Interviewer: What is the target, and where does the binder sit?

Designer: It is a PRD domain-containing protein from Propionispira, possibly just one domain of it. A nanobody sits against a mostly helical surface with adjoining loops. All structures and outcomes here come from a prediction model, so real binding may differ.

Interviewer: The target sequence is: MKTKVLQQILRDASLDAEGNVLLKKTLDDIEEILIDTRNCIPDERYLAVGHHMAEVIKRAQRGEVLAKIDQDTEDQIEGSYKEKSRNILTSLKSLGDTTTSSSEIILLAIHLQCASNGF

The starting nanobody, numbered sequentially rather than by an antibody scheme, is: QVQLVETGGGLVQPGGSLKLSCAASGSIFSVFGMGWYRQAPGKQRELVATMSAVGKPNSEDSVKGRFTISRDNAKNTVYLQMNSLKPEDTAVYYCNAVEYGYEIYDYWGQGTQVTVSS

What touches what?

Designer: In CDR1, Phe29 lies against the target's Leu47, Ala48 and His51, and Val31 against Ile110 and His111. In CDR2, Ser52 hydrogen-bonds to target Gln76, which Val54 and Lys56 also touch. CDR3 reaches the target's Leu107 and Arg59, and the framework meets its Phe119.

Interviewer: The first trial changes alanine 53 to arginine, valine 54 to tyrosine and glycine 55 to leucine. What happens?

Designer: The calculation strongly disfavors it. Val54 originally rests on target Gln76 and Ile110, while its two neighbors graze Phe119. The variant has no reliable pose; three enlargements together may crowd CDR2.

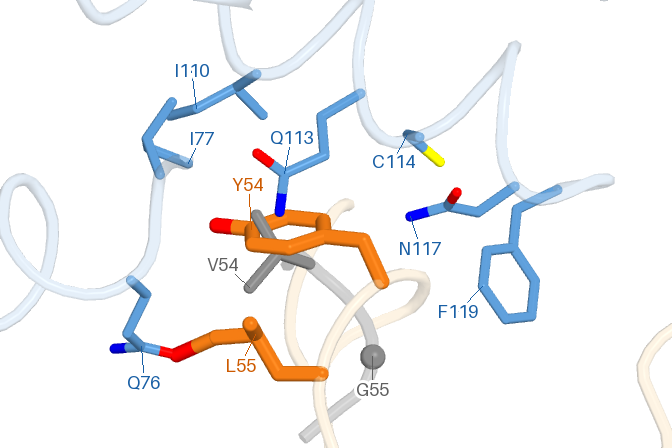
Valine 54 to tyrosine and glycine 55 to leucine near target Gln76, Ile110 and Phe119, with old side chains gray, new ones orange and target residues blue. Only one of the repeated predictions is pictured each time, with dashes for its possible hydrogen bonds; the text counts only contacts that most of the models share.

Interviewer: What about serine 52 to isoleucine with valine 54 to leucine?

Designer: That is disfavored, and its placement is uncertain. Isoleucine has no hydroxyl to continue Ser52's hydrogen bond to target Gln76, which may contribute.

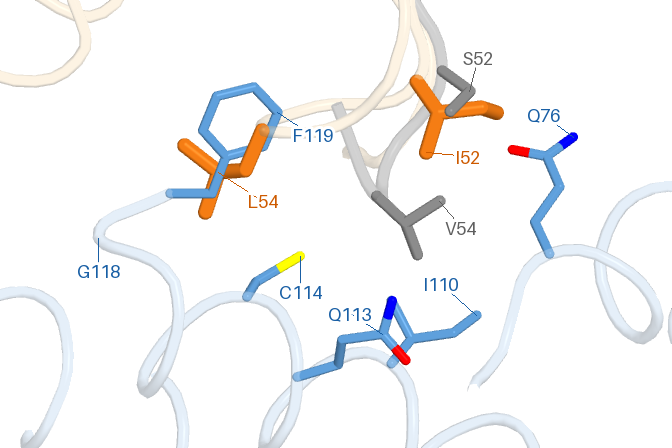
Serine 52 to isoleucine and valine 54 to leucine, overlaid on the earlier pose near target Gln76 and Ile110.

Interviewer: And serine 30 to leucine, alanine 53 to valine and valine 54 to phenylalanine?

Designer: The calculation strongly favors these, making this the best design so far. Phe54 extends valine's contacts to the target's Ile77, Gln113 and Cys114, plausibly because a broad, nonpolar ring covers more of that patch. Val53 settles against target Ile110, and Leu30 engages Glu44 and Arg45, where serine had no steady partner. The pose shifts, and Gly101 gains backbone hydrogen bonds to target His52 and His111. No single mutation can take the credit.

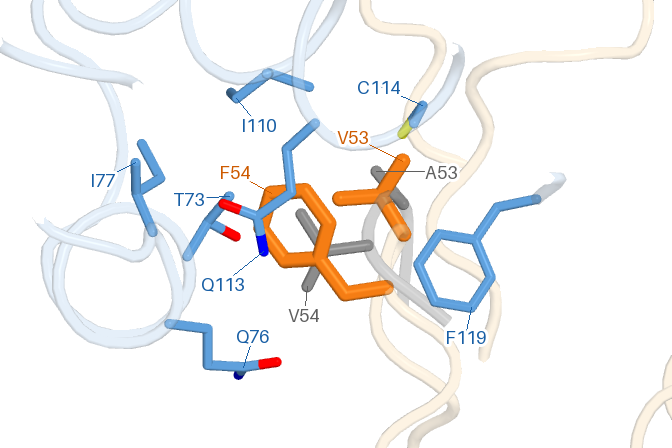
Valine 54 to phenylalanine and alanine 53 to valine beside target Ile77, Ile110, Gln113 and Cys114.

Interviewer: From there, valine 31 to isoleucine and glycine 55 to serine?

Designer: The pair is favored and carried forward. Val31 only skims the target in the shifted pose, whereas the longer isoleucine presses against His111 and Cys114, perhaps filling a gap. Ser55 just brushes target Phe119. Binder Ile28 and Phe29 gain contact with target His51, although Leu30 and Val53 loosen.

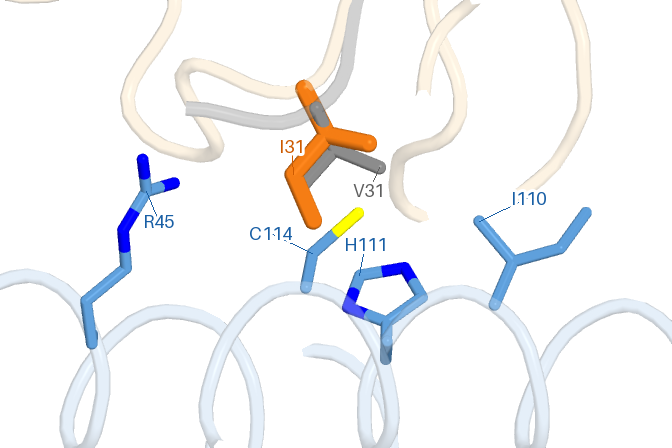
Valine 31 to isoleucine near target His111 and Cys114.

Interviewer: Next, leucine 30 to isoleucine with lysine 56 to tyrosine?

Designer: This trial is disfavored. Ile30 touches target Glu44 and Arg45 more than leucine does, and Tyr56 keeps lysine's contact with Gln76, so the contacts leave the decline unexplained.

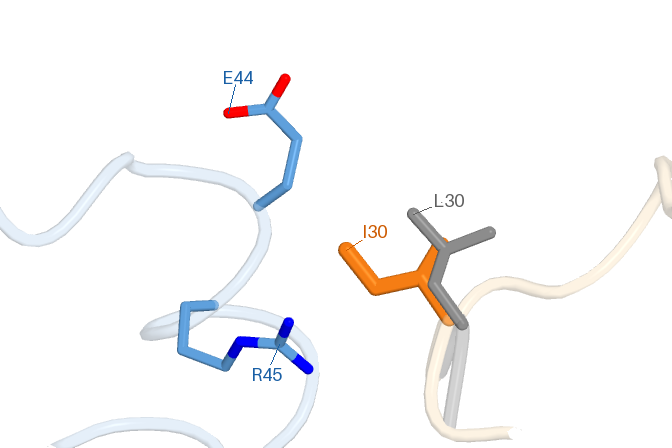
Leucine 30 to isoleucine beside target Glu44 and Arg45.

Interviewer: How about isoleucine 28 to aspartate, serine 52 to histidine and phenylalanine 54 to aspartate?

Designer: They are heavily disfavored, with no dependable pose. Charges replace the nonpolar groups lying on target His51 and around Ile110, where shedding water would probably be costly. The serine that bonds to Gln76 goes too.

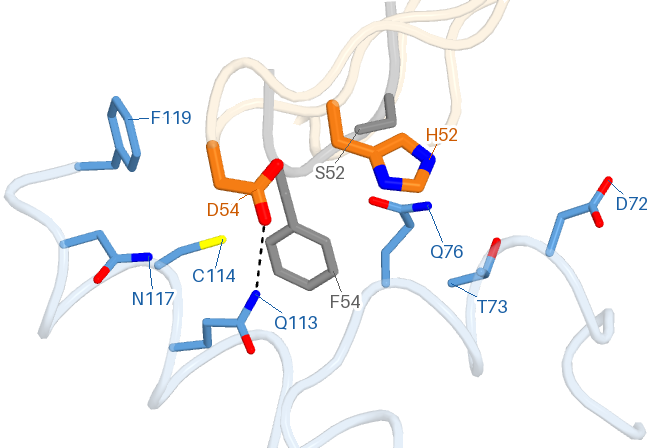
Phenylalanine 54 to aspartate and serine 52 to histidine near target Gln76, Gln113 and Cys114.

Interviewer: Phenylalanine 54 to histidine, with glycine 101 to leucine?

Designer: The calculation disfavors this by a wide margin and cannot place the binder confidently. Histidine's smaller, polar ring may suit the target's Ile77 and Ile110 poorly, though the mutation at Gly101, whose backbone bonds to two target histidines, could also matter.

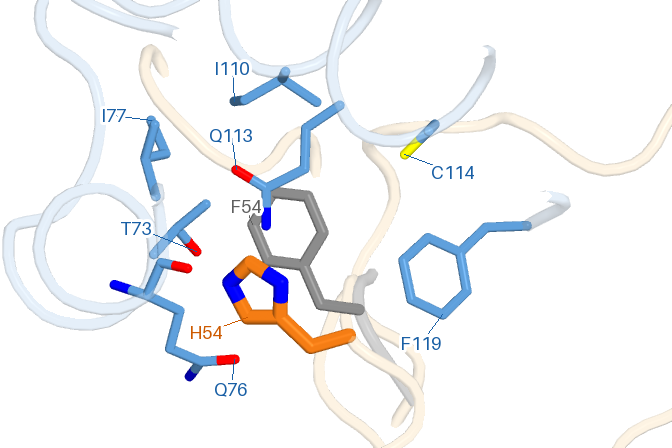
Phenylalanine 54 to histidine, overlaid on the earlier pose near target Ile77, Ile110 and Cys114.

Interviewer: What of valine 53 to alanine and tyrosine 100 to isoleucine?

Designer: Those are strongly disfavored. Ile100 still touches target Leu107 and Ile110, but loses tyrosine's hydrogen bonds to Thr73 and His111. The pose moves, bringing Ala53 against target Cys114 and Phe119 while CDR1 loses contact with His111. Nonpolar bulk alone seems insufficient at 100.

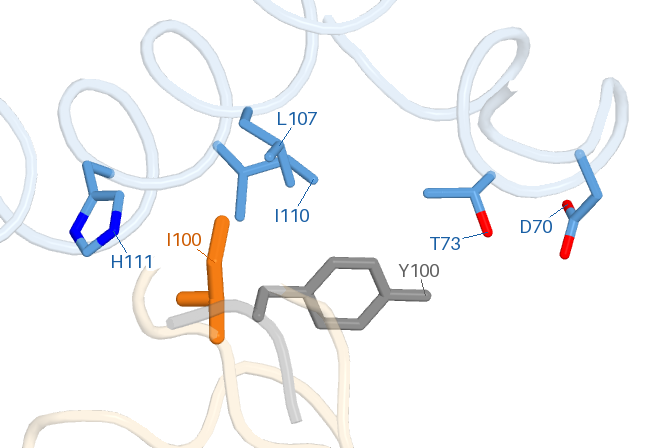
Tyrosine 100 to isoleucine among target Thr73, Leu107, Ile110 and His111.

Interviewer: And lysine 56 to arginine with isoleucine 104 to valine?

Designer: Favored by the calculation, this becomes the best design so far. Arg56 stays against target Gln76, and Val104 keeps Ile69 but gives up Leu107. Meanwhile Val53 regains target Ile110, and Tyr100 hydrogen-bonds to Asp70. The smaller valine may let CDR3 settle, but neither mutation is isolated.

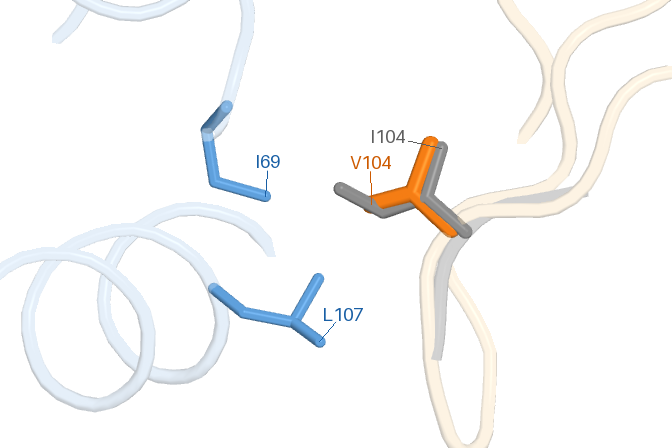
Isoleucine 104 to valine near target Ile69 and Leu107.

Interviewer: Then phenylalanine 29 to leucine, valine 53 to alanine and phenylalanine 54 to valine?

Designer: The combination is sharply disfavored, and no trustworthy pose emerges. All three side chains shrink, probably weakening both Phe29's coverage of the target's Ala48 and nearby histidines and CDR2's coverage of Ile110.

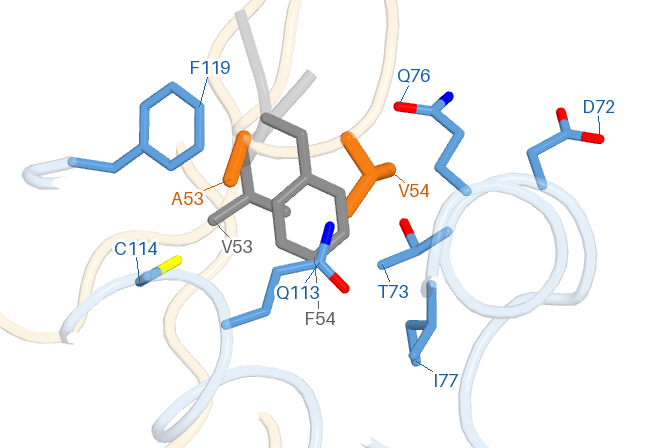
Phenylalanine 54 to valine and valine 53 to alanine, overlaid on the earlier pose near target Gln76, Ile77 and Cys114.

Interviewer: Glycine 101 to leucine, with tyrosine 102 to histidine?

Designer: The calculation disfavors them. Leu101 retains the backbone bonds, and His102, like tyrosine, touches target His51 and Glu55 and bonds through its backbone to Arg59. Only Phe29's contact with target His111 disappears, which explains little.

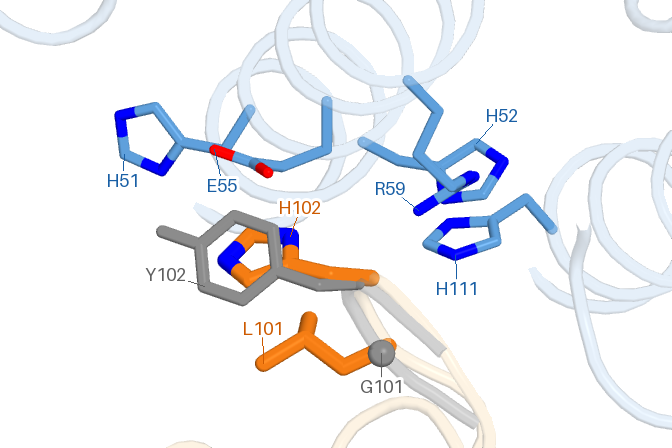
Glycine 101 to leucine and tyrosine 102 to histidine beside target His51, His52, Glu55 and Arg59.

Interviewer: How do isoleucine 28 to valine and tyrosine 100 to leucine fare?

Designer: They are greatly disfavored. Val28 no longer holds target His51. Leu100 keeps only Ile110, losing Leu107 and the hydrogen bonds to Asp70, Thr73 and His111. The pose shifts, and Ile31 loses its contacts. As with isoleucine, the missing ring and hydroxyl are a plausible cause.

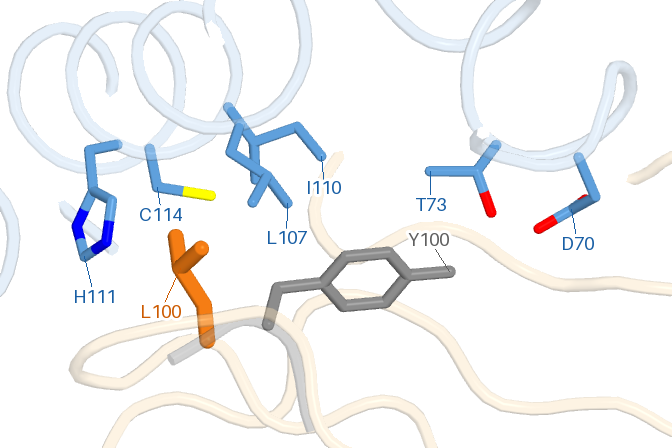
Tyrosine 100 to leucine near target Asp70, Thr73, Leu107 and Ile110.

Interviewer: Serine 55 to asparagine and arginine 56 to glutamate?

Designer: The calculation is essentially indifferent, so the best design so far stays. Asn55 still just brushes target Phe119 and Glu56 still touches Gln76, though Val53 slips off Ile110. A positive charge at 56 appears unnecessary.

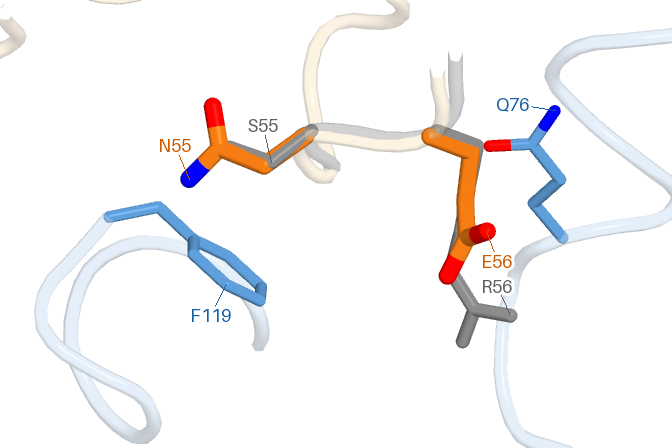
Serine 55 to asparagine and arginine 56 to glutamate near target Gln76 and Phe119.

Interviewer: What about isoleucine 31 to leucine, phenylalanine 54 to serine and serine 55 to alanine?

Designer: That set is strongly disfavored, leaving the pose unresolved. Tiny, polar serine presumably cannot cover the patch Phe54 occupies, and leucine's different branching may disturb the fit against target His111 and Cys114.

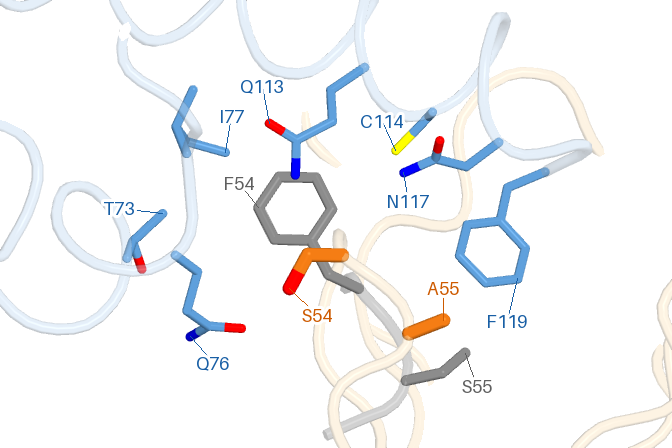
Phenylalanine 54 to serine and serine 55 to alanine near target Ile77, Cys114 and Phe119.

Interviewer: Phenylalanine 54 to leucine, with tyrosine 102 to glycine?

Designer: The calculation disfavors this heavily. Leu54 keeps the target's Gln76, Ile77 and Gln113 but loses Ile110 and Cys114. Gly102 preserves the backbone bond to Arg59, with no side chain left for His51 and Glu55. Either loss of packing could be responsible.

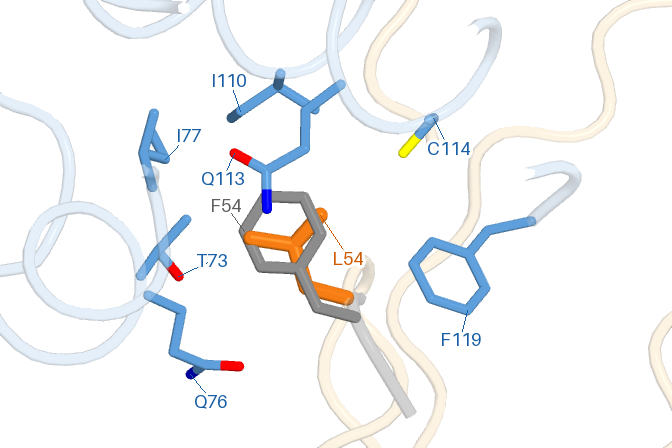
Phenylalanine 54 to leucine among target Gln76, Ile77, Ile110 and Cys114.

Interviewer: And serine 52 to asparagine with tyrosine 102 to phenylalanine?

Designer: These are strongly disfavored. Asn52 still hydrogen-bonds to target Gln76, and Phe102 keeps tyrosine's contacts. Phe29 loses target His51, but that hardly accounts for so large a drop.

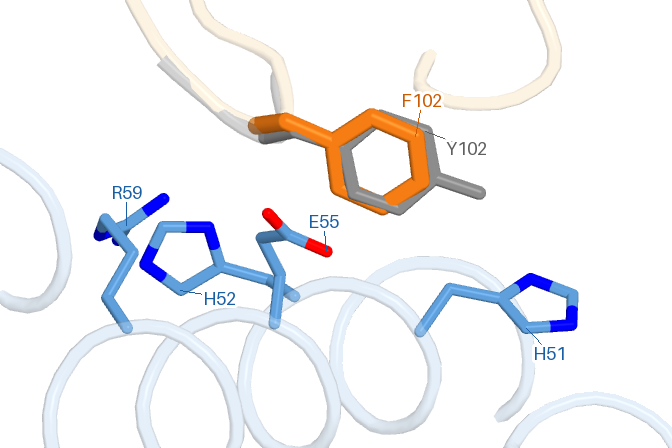
Tyrosine 102 to phenylalanine beside target His51, Glu55 and Arg59.

Interviewer: Serine 52 to glutamine, valine 53 to serine and tyrosine 102 to proline?

Designer: The trio is severely disfavored, without a credible pose. Proline removes the ring lying on target His51 and constrains the backbone that bonds to Arg59. Serine 53 offers Ile110 little nonpolar surface, and glutamine may be too long at 52.

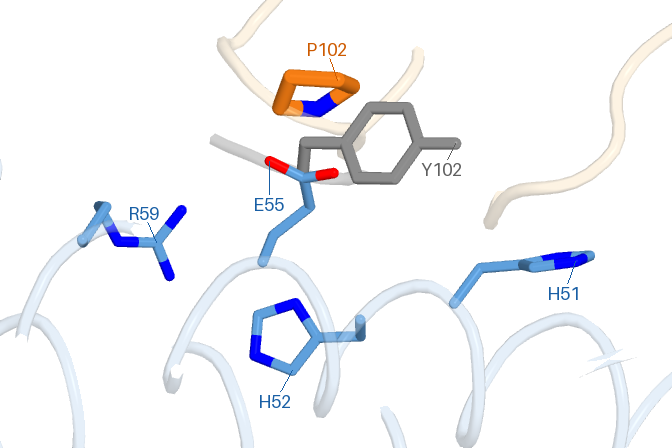
Tyrosine 102 to proline near target His51, Glu55 and Arg59.

Interviewer: Which design is best overall?

Designer: The one carrying Leu30, Ile31, Val53, Phe54, Ser55, Arg56 and Val104. It is strongly favored over the start, with a confidently predicted interface.

Its sequence is: QVQLVETGGGLVQPGGSLKLSCAASGSIFLIFGMGWYRQAPGKQRELVATMSVFSRPNSEDSVKGRFTISRDNAKNTVYLQMNSLKPEDTAVYYCNAVEYGYEVYDYWGQGTQVTVSS

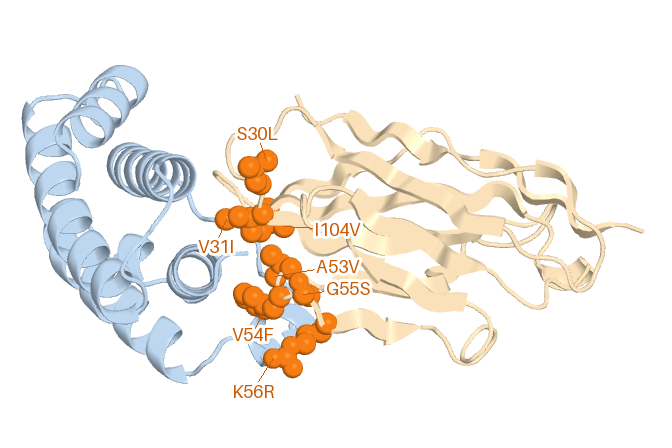
The final complex, with the target pale blue, the binder pale orange and side chains that differ from the start as orange spheres.

Interviewer: So what does this target want from a binder?

Designer: Mutations came in groups, so individual roles are inferred. The predictions favor phenylalanine at 54 across the target's Ile77, Ile110 and Cys114, with compact nonpolar Val53 and Ile31 nearby. They favor tyrosine at 100, combining packing on target Leu107 and Ile110 with hydrogen bonds to Asp70 and Thr73. Ile28, Phe29 and Tyr102 gather around target His51, Gly101's backbone bonds to His52 and His111, and small, polar Ser52 bonds to Gln76.

Positions 55 and 56 appear more tolerant. The predictions argue against smaller or polar residues at 54, aliphatic ones at 100, larger ones at 52 and replacing Tyr102, even when the contacts look preserved.